# Mutating a minibinder against a bacterial mRNA interferase

The target is a bacterial mRNA interferase with the sequence: MVDYQWGVFWANLDPARGSEQAGVRPVLVVSVEEVNKVLPVLTVLSLTSLKEGRKIYPVEVFLPASETGLPRDSIAMAYQIRSIAKSRLGEKCGAIVSASLREQIRSAVKLYLDL

The starting minibinder is: MSAYERYVADIFETAEDFGASKAQLREIRRWSREFLEKKLEEAETEEEKEEIKEALELLEKKFNEAIKKR

In silico complex, binder last:
């Protein structure tokens, strides 16, 4: 059995609209596990790799490679929040265990959604 | 470069950045091919169909290059 929340998975995000992140890429599951267990959908934030000179805004969270298990530093983008079918998830490729980092992600989502 | 070719390029850049395994590359190829093939079925012009066919060729090229690196 796979715990979804706070896991990083490869995901198929096609089709996408406009400036949404598209294609196949890592995503972070943020929806609560109690609901993840019973619904056929869950909610994710897209990840992008950290490139030189990239500013990280308050609605984004820096994810050190050491804290995700991914091979390089990345950014979680709260404004790329999206509900997707579980069938869109591929293999798990990382996880966020740090309570501090999880709280940073919650704060970015709260800021973006005015919660 | 067409939007379809840019889609393929972005996918394989992401796969390189995040170190996709051989198994993940095969799944990425399958999903991307299925998406482009559906778009080819839906295409309304010969120009769009040709752009999609070129993207499918690019997908195979990028996949073969990526799998050899592993």
């Amino acid at each position: 059995m796979v715990d979804y929340q706070w896991g990083v998975f490869w995901a198929n995000l096609d089709p996408a609209r406009g400036s949404e992140q598209a294609g196949v890429r890592p995503v972070l599951v943020v929806s609560v596990e109690e609901v993840n267990k019973v619904l056929p959908v869950l909610t994710v934030l897209s990840l992008t790799s950290l490139k030189e000179g990239r500013k990280i805004y308050p609605v984004e969270v820096f994810l050190p490679a050491s804290e995700t298990g991914l091979p390089r530093d990345s950014i979680a983008m709260a404004y790329q929040i999206r509900s997707i079918a579980k069938s869109r998830l591929g293999e798990k490729c990382g996880a966020i265990v740090s309570a501090s980092l999880r709280e940073q992600i919650r704060s970015a989502v709260k800021l973006y959604l005015d919660l | 470069m067409s939007a379809y070719e840019r889609y393929v390029a972005d996918i394989f850049e992401t796969a390189e950045d995040f170190g996709a395994s051989k198994a993940q590359l095969r799944e990425i190829r399958r999903w991307s091919r299925e998406f482009l093939e559906k778009k080819l079925e839906e295409a309304e012009t010969e120009e769009e169909k040709e752009e999609i066919k070129e993207a499918l060729e690019l997908l195979e090229k990028k996949f073969n290059e990526a799998i050899k690196k592993r």

All structures and outcomes here are computed predictions, not laboratory measurements.

Trial 1. The starting binder is our template, meaning the best design so far. Its first helix receives Ile11 to Ala, Thr14 to Trp and Asp17 to Val. Ile11 touches target Gly23, Thr14 meets target Trp10 and Arg25, and Asp17 hydrogen-bonds to target Ser49 and forms salt bridges with target Lys51 and Arg72. Together, the mutations are predicted to reduce affinity. No reliable binding arrangement emerges. Losing the acid may matter, but the effects cannot be separated.

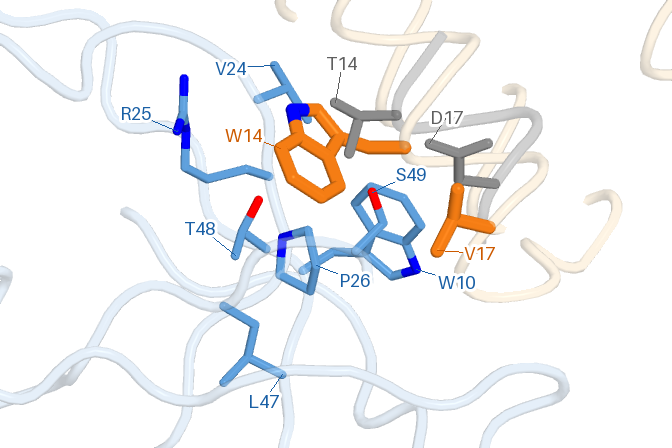
Thr14 to Trp and Asp17 to Val near target Trp10, Arg25 and Ser49, with old side chains gray, new ones orange and target residues blue. In every panel, a dashed line is a polar contact in that particular model; the text follows the consensus of the predictions, so the two can differ.

Trial 2. Binder Phe18 to Tyr adds a hydroxyl to a first-helix ring nestled among target Trp10, Pro26, Thr48, Ser49, Leu70 and Ser74. The substitution is about neutral for predicted affinity, so the template stays. Tyrosine hydrogen-bonds to target Ser74 and the backbone of target Thr48 and Ser49, while binder Asp17 loses its packing against that Ser49. The new bonds may only repay the cost of burying a polar group.

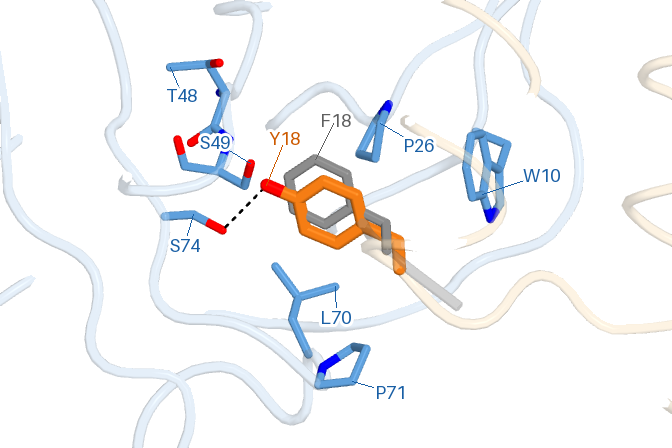
Phe18 to Tyr among target Trp10, Pro26, Thr48, Ser49 and Ser74.

Trial 3. Binder Asp17 to Gln replaces the acid facing target Ser49, Lys51 and Arg72 with a longer, neutral amide. This variant is predicted to bind more weakly than the template. Its contacts are uncertain, but glutamine cannot form salt bridges, which suggests that polarity alone is insufficient here.

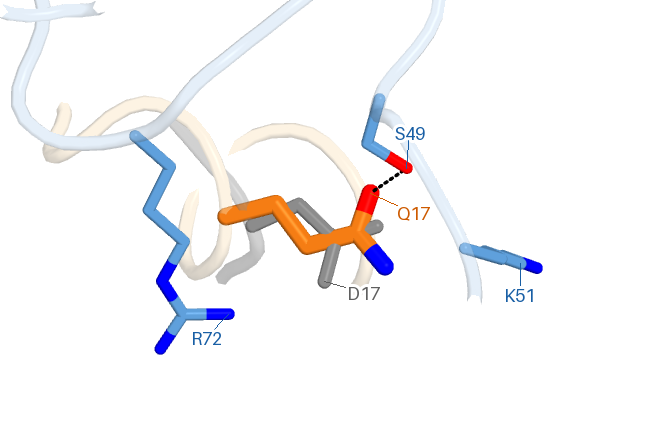
Asp17 to Gln beside target Ser49, Lys51 and Arg72.

Trial 4. Binder Phe18 to Met exchanges the ring lying against target Trp10, Pro26 and Leu70 for a flexible chain. The computed verdict is detrimental. The binder cannot be placed with confidence. Both residues are hydrophobic, so the pocket probably favors a flat, rigid ring.

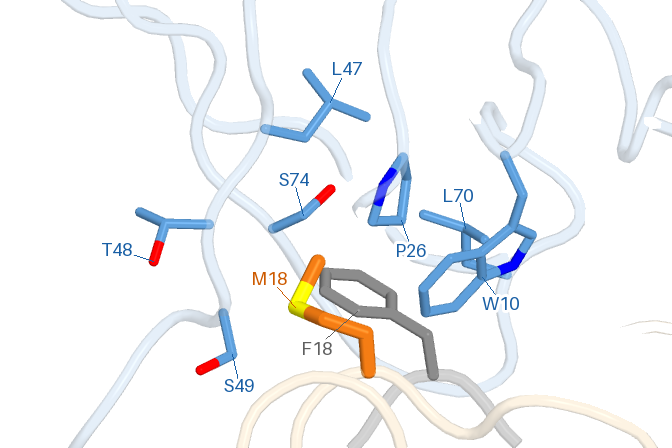
Phe18 to Met among target Trp10, Pro26 and Leu70.

Trial 5. Binder Lys39 to Glu reverses a charge on the second helix, at a position with no consistent target contact. Predicted binding stays about where it was, and the template is unchanged. The glutamate finds no steady partner either. A salt bridge appears between binder Asp10 and target Arg25, without evident benefit.

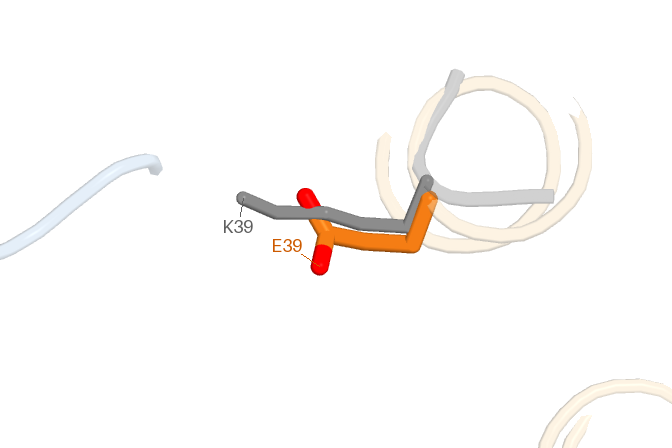
Lys39 to Glu, with no target residue close enough to draw.

Trial 6. Binder Gln24 to Phe replaces a second-helix amide that rests against target Trp10 and hydrogen-bonds to it. Put simply, the binder is expected to stick less tightly. No dependable geometry results. The ring cannot make the amide's hydrogen bonds and may be too bulky here.

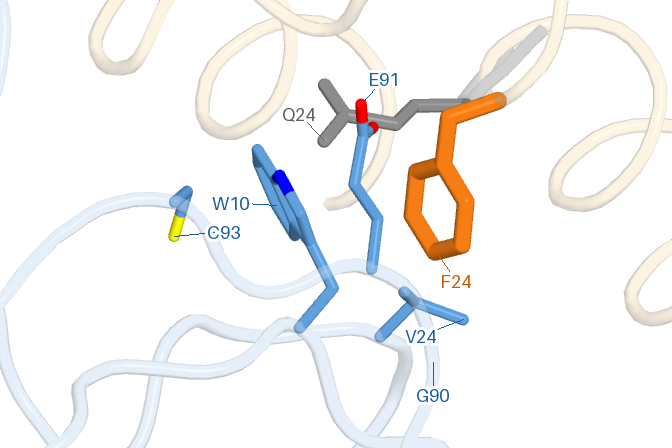
Gln24 to Phe near target Trp10, Gly90 and Glu91.

Trial 7. Binder Asp17 to Glu lengthens the acid that engages target Ser49, Lys51 and Arg72. It is predicted to roughly preserve affinity and is not adopted. Glutamate keeps the hydrogen bond to target Ser49 and the salt bridge to target Lys51, but merely touches target Arg72, as binder Phe18 now does too. Set beside glutamine, this suggests that charge matters more than exact length.

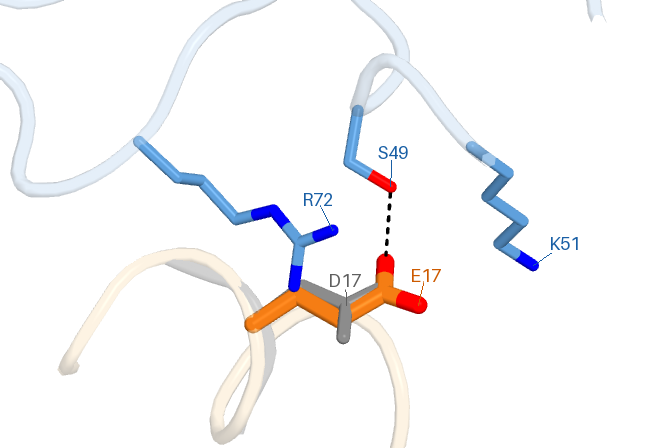
Asp17 to Glu beside target Ser49, Lys51 and Arg72.

Trial 8. The binder receives Ala15 to Ile, Gln24 to Phe and Trp31 to Ser. Ala15 grazes target Trp10, Gln24 hydrogen-bonds to it, and Trp31, on the second helix, covers target Ala11, Asn12 and Val24. The substitutions reduce predicted affinity and leave the interface unresolved. Gln24 to Phe is already unfavorable alone, so we learn little about the other two.

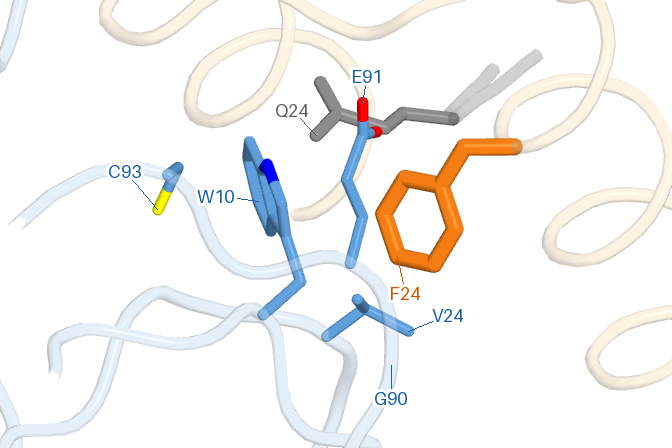
Gln24 to Phe near target Trp10, Val24 and Glu91.

Trial 9. Binder Ala15 to Tyr, Phe18 to His and Gln24 to Arg all alter residues bordering target Trp10. This variant is expected to bind far more weakly than the template. Its placement is uncertain. Crowding around the tryptophan and a more polar ring in the pocket are plausible causes, though neither is isolated.

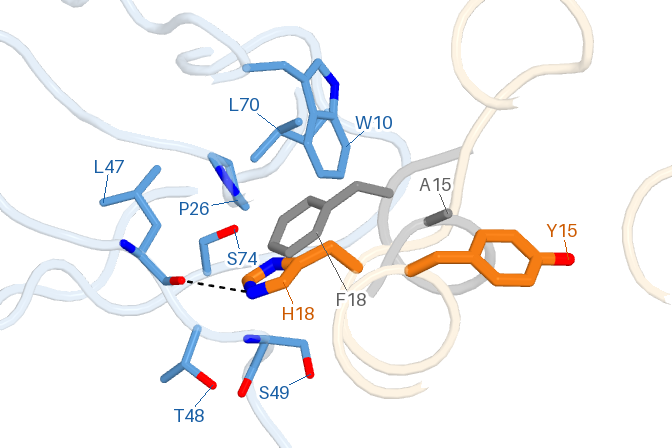
Phe18 to His and Ala15 to Tyr near target Trp10, Pro26 and Leu70.

Trial 10. Binder Gly19 to Glu adds a side chain in the loop between the helices, where glycine only brushes target Pro71. The computed verdict is beneficial, and this becomes the template. Glu19 rests against that proline, while binder Gln24 switches its hydrogen bond from target Trp10 to the backbone of target Glu91. The added packing may help, as may an acid near a basic part of the target, although no new salt bridge appears.

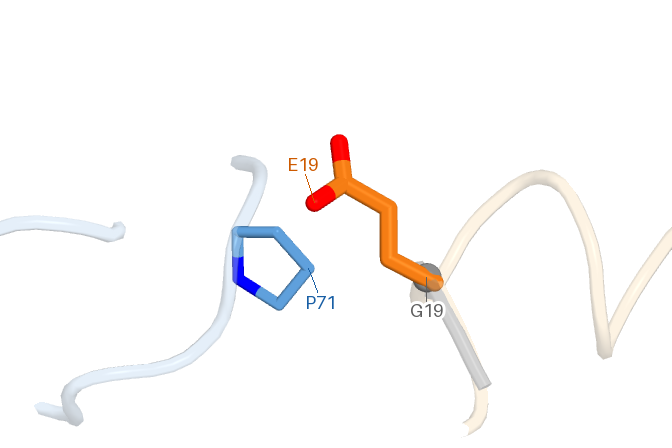
Gly19 to Glu beside target Pro71.

Trial 11. The new template receives Thr14 to Asp, Phe18 to Ser and Ala23 to Lys. Thr14 touches target Trp10 and here hydrogen-bonds to target Arg25, Phe18 fills its pocket, and Ala23 skims target Glu91. Predicted binding gets much worse, with no trustworthy arrangement. Removing the ring is a likely contributor, given the methionine result, but the other mutations may share the blame.

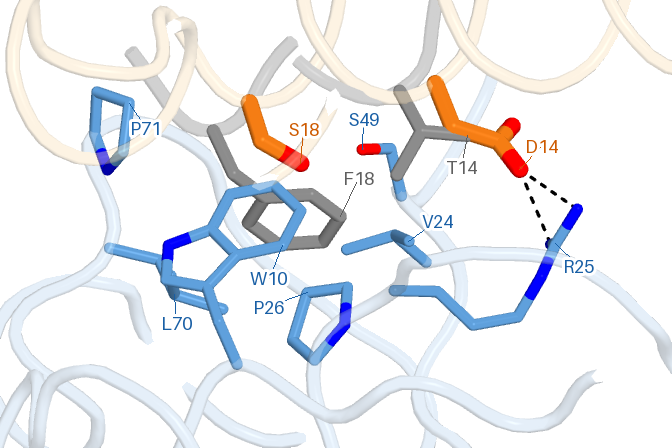
Phe18 to Ser and Thr14 to Asp near target Trp10, Arg25 and Pro26.

Trial 12. Binder Ile28 to Val trims a second-helix side chain that spans target Trp10 and Val24. The binder is expected to hold on less tightly. Valine still meets target Val24 but loses the tryptophan, and binder Gln24 loses its bond to the target Glu91 backbone. Isoleucine's extra carbon apparently supplies useful reach.

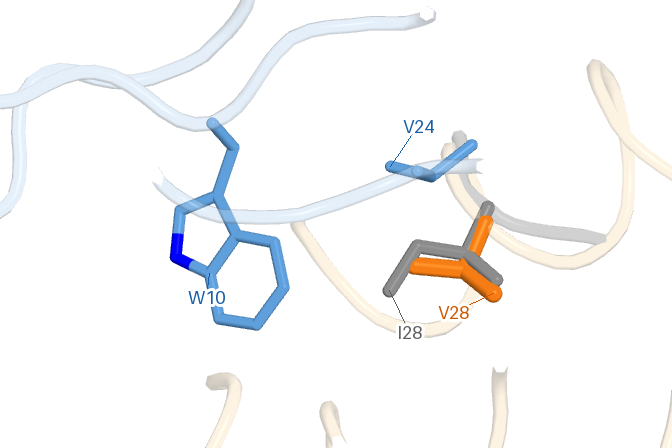
Ile28 to Val beside target Trp10 and Val24.

Trial 13. Binder Ile11 to Tyr, Glu19 to Gly and Ala20 to Arg change residues touching target Gly23, Pro71 and Trp10, respectively. Compared with the template, the combination is predicted to reduce affinity greatly. New contacts cannot be assigned. It undoes the favorable glutamate and adds bulk at two possibly tight sites, any of which could contribute.

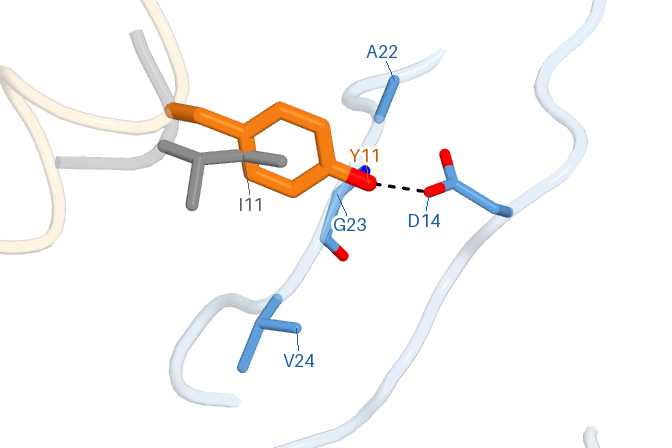
Ile11 to Tyr near target Asp14, Ala22, Gly23 and Val24.

Trial 14. Binder Ala20 to Phe enlarges a loop residue that sits against target Trp10. The substitution sharply reduces predicted affinity, and no convincing complex emerges. An aromatic ring can pair well with tryptophan, but there is probably room here for little more than a methyl group.

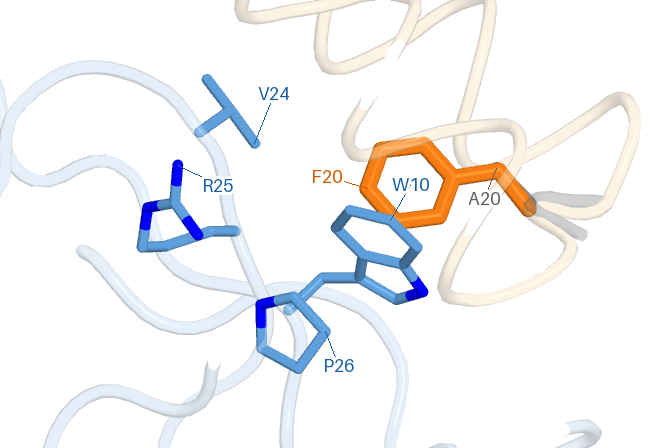
Ala20 to Phe, laid onto the template's pose, near target Trp10, Val24, Arg25 and Pro26.

Trial 15. Binder Asp17 to Pro replaces the first-helix partner of target Ser49, Lys51 and Arg72. The variant is predicted to show much weaker binding than the template. Its geometry is unresolved, but proline removes the charge and may also distort the helix beside binder Phe18, which could explain a larger loss than with glutamine.

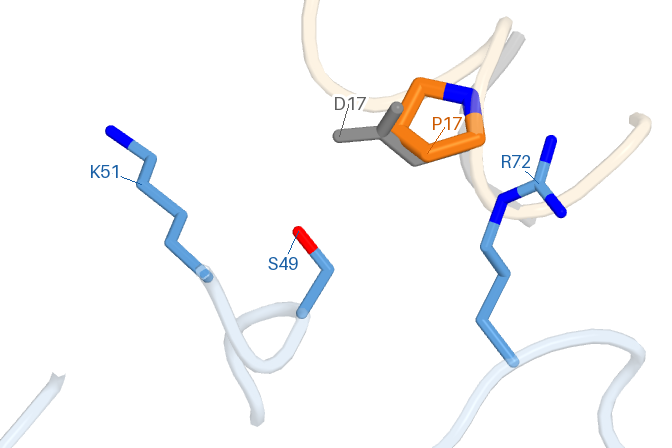
Asp17 to Pro beside target Ser49, Lys51 and Arg72.

Trial 16. Binder Ala20 to Met puts a long, flexible side chain where alanine touches target Trp10. The computed verdict is strongly detrimental, with no reliable placement. Since a flexible chain fares as poorly as a ring, size is the likely problem.

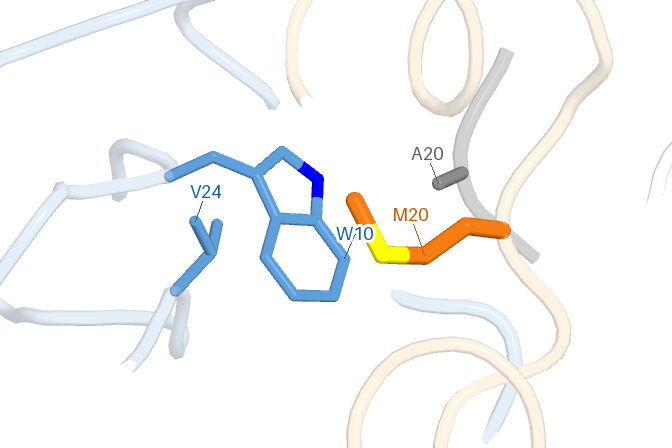
Ala20 to Met beside target Trp10 and Val24.

Trial 17. The binder receives Thr14 to Glu, Gln24 to Trp and Trp31 to Tyr. In the template, Thr14 engages target Trp10 and Arg25, Gln24 meets target Trp10 and Glu91, and Trp31 lies on target Asn12 and Val24. Modelled binding gets far worse, and the contacts are uncertain. A bulky ring at binder position 24 may repeat phenylalanine's difficulty, though this trial cannot single it out.

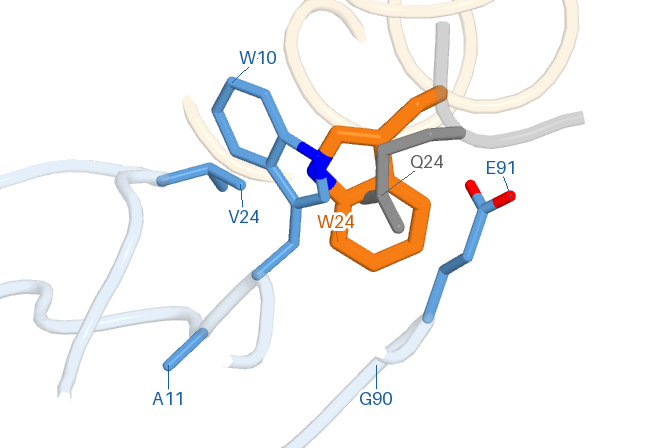
Gln24 to Trp near target Trp10, Val24 and Glu91.

Trial 18. The binder receives Ile11 to Val, Phe35 to Tyr and Lys39 to Arg. Ile11 touches target Gly23, Phe35 on the second helix meets target Asp14 and Pro15, and Lys39 has no steady partner. The binder is expected to stick more tightly, and all three mutations enter the template. Val11 lightly brushes target Gly23 and Val24, Tyr35 rests on target Asp14, and Arg39 reaches target Arg17. Binder Gln24 also gains packing against target Glu91. These conservative changes may refine the fit, but none earns individual credit.

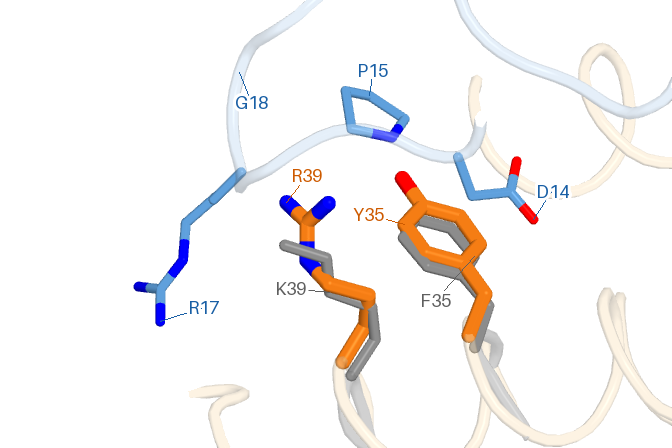
Phe35 to Tyr and Lys39 to Arg near target Asp14, Pro15 and Arg17.

Trial 19. Binder Lys22 to Glu reverses a second-helix charge that has no consistent target contact. It is predicted to enhance affinity over the template and is kept. Glu22 also lacks a steady partner, but binder Tyr7 and Tyr35 now meet target Ala22, and binder Val11 settles against target Val24. Contacts at the mutated site do not explain the gain, which may be indirect.

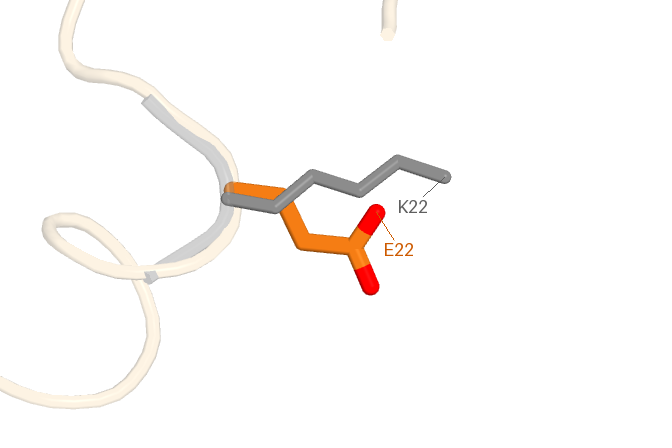
Lys22 to Glu, with no target residue close enough to draw.

The best design carries Ile11 to Val, Gly19 to Glu, Lys22 to Glu, Phe35 to Tyr and Lys39 to Arg. It is predicted to bind far better than the starting design, with a confidently modelled interface.

Its sequence is: MSAYERYVADVFETAEDFEASEAQLREIRRWSREYLEKRLEEAETEEEKEEIKEALELLEKKFNEAIKKR

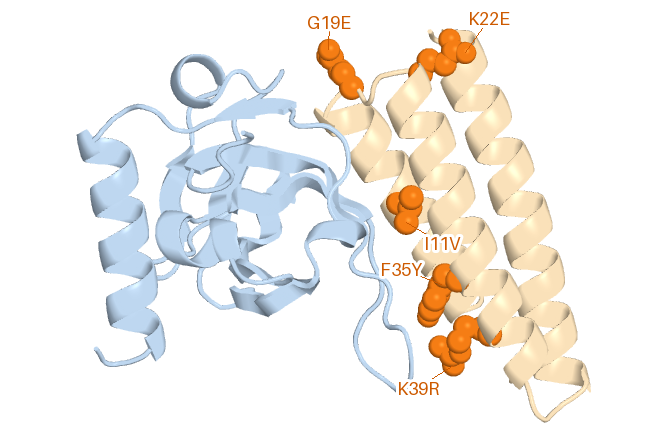
The final complex, with the target pale blue, the binder pale orange and side chains that differ from the start as orange spheres.

The predictions favor a binder that fits closely around target Trp10, using binder Thr14, Phe18, Ala20, Gln24 and Ile28. Binder position 18 suits phenylalanine or tyrosine, position 20 a side chain as small as alanine, position 24 a hydrogen-bonding glutamine, and position 28 the reach of isoleucine. Beside this core, they favor an acid at binder position 17, either Asp or Glu, facing target Ser49, Lys51 and Arg72.

Farther out, the final model pairs binder Asp10 and Glu13 with target Arg25 and Lys51, lays binder Trp31 across the patch around target Val24, and sets binder Tyr7 and Tyr35 against target Asp14. Glutamates at binder positions 19 and 22 are each favored, while Val11, Tyr35 and Arg39 are supported only as a group. On the binder, the predictions argue against losing the charge at 17, removing the ring at 18, placing an aromatic at 24 or shortening 28. Among single mutations, they argue most strongly against proline at 17 and bulk at 20.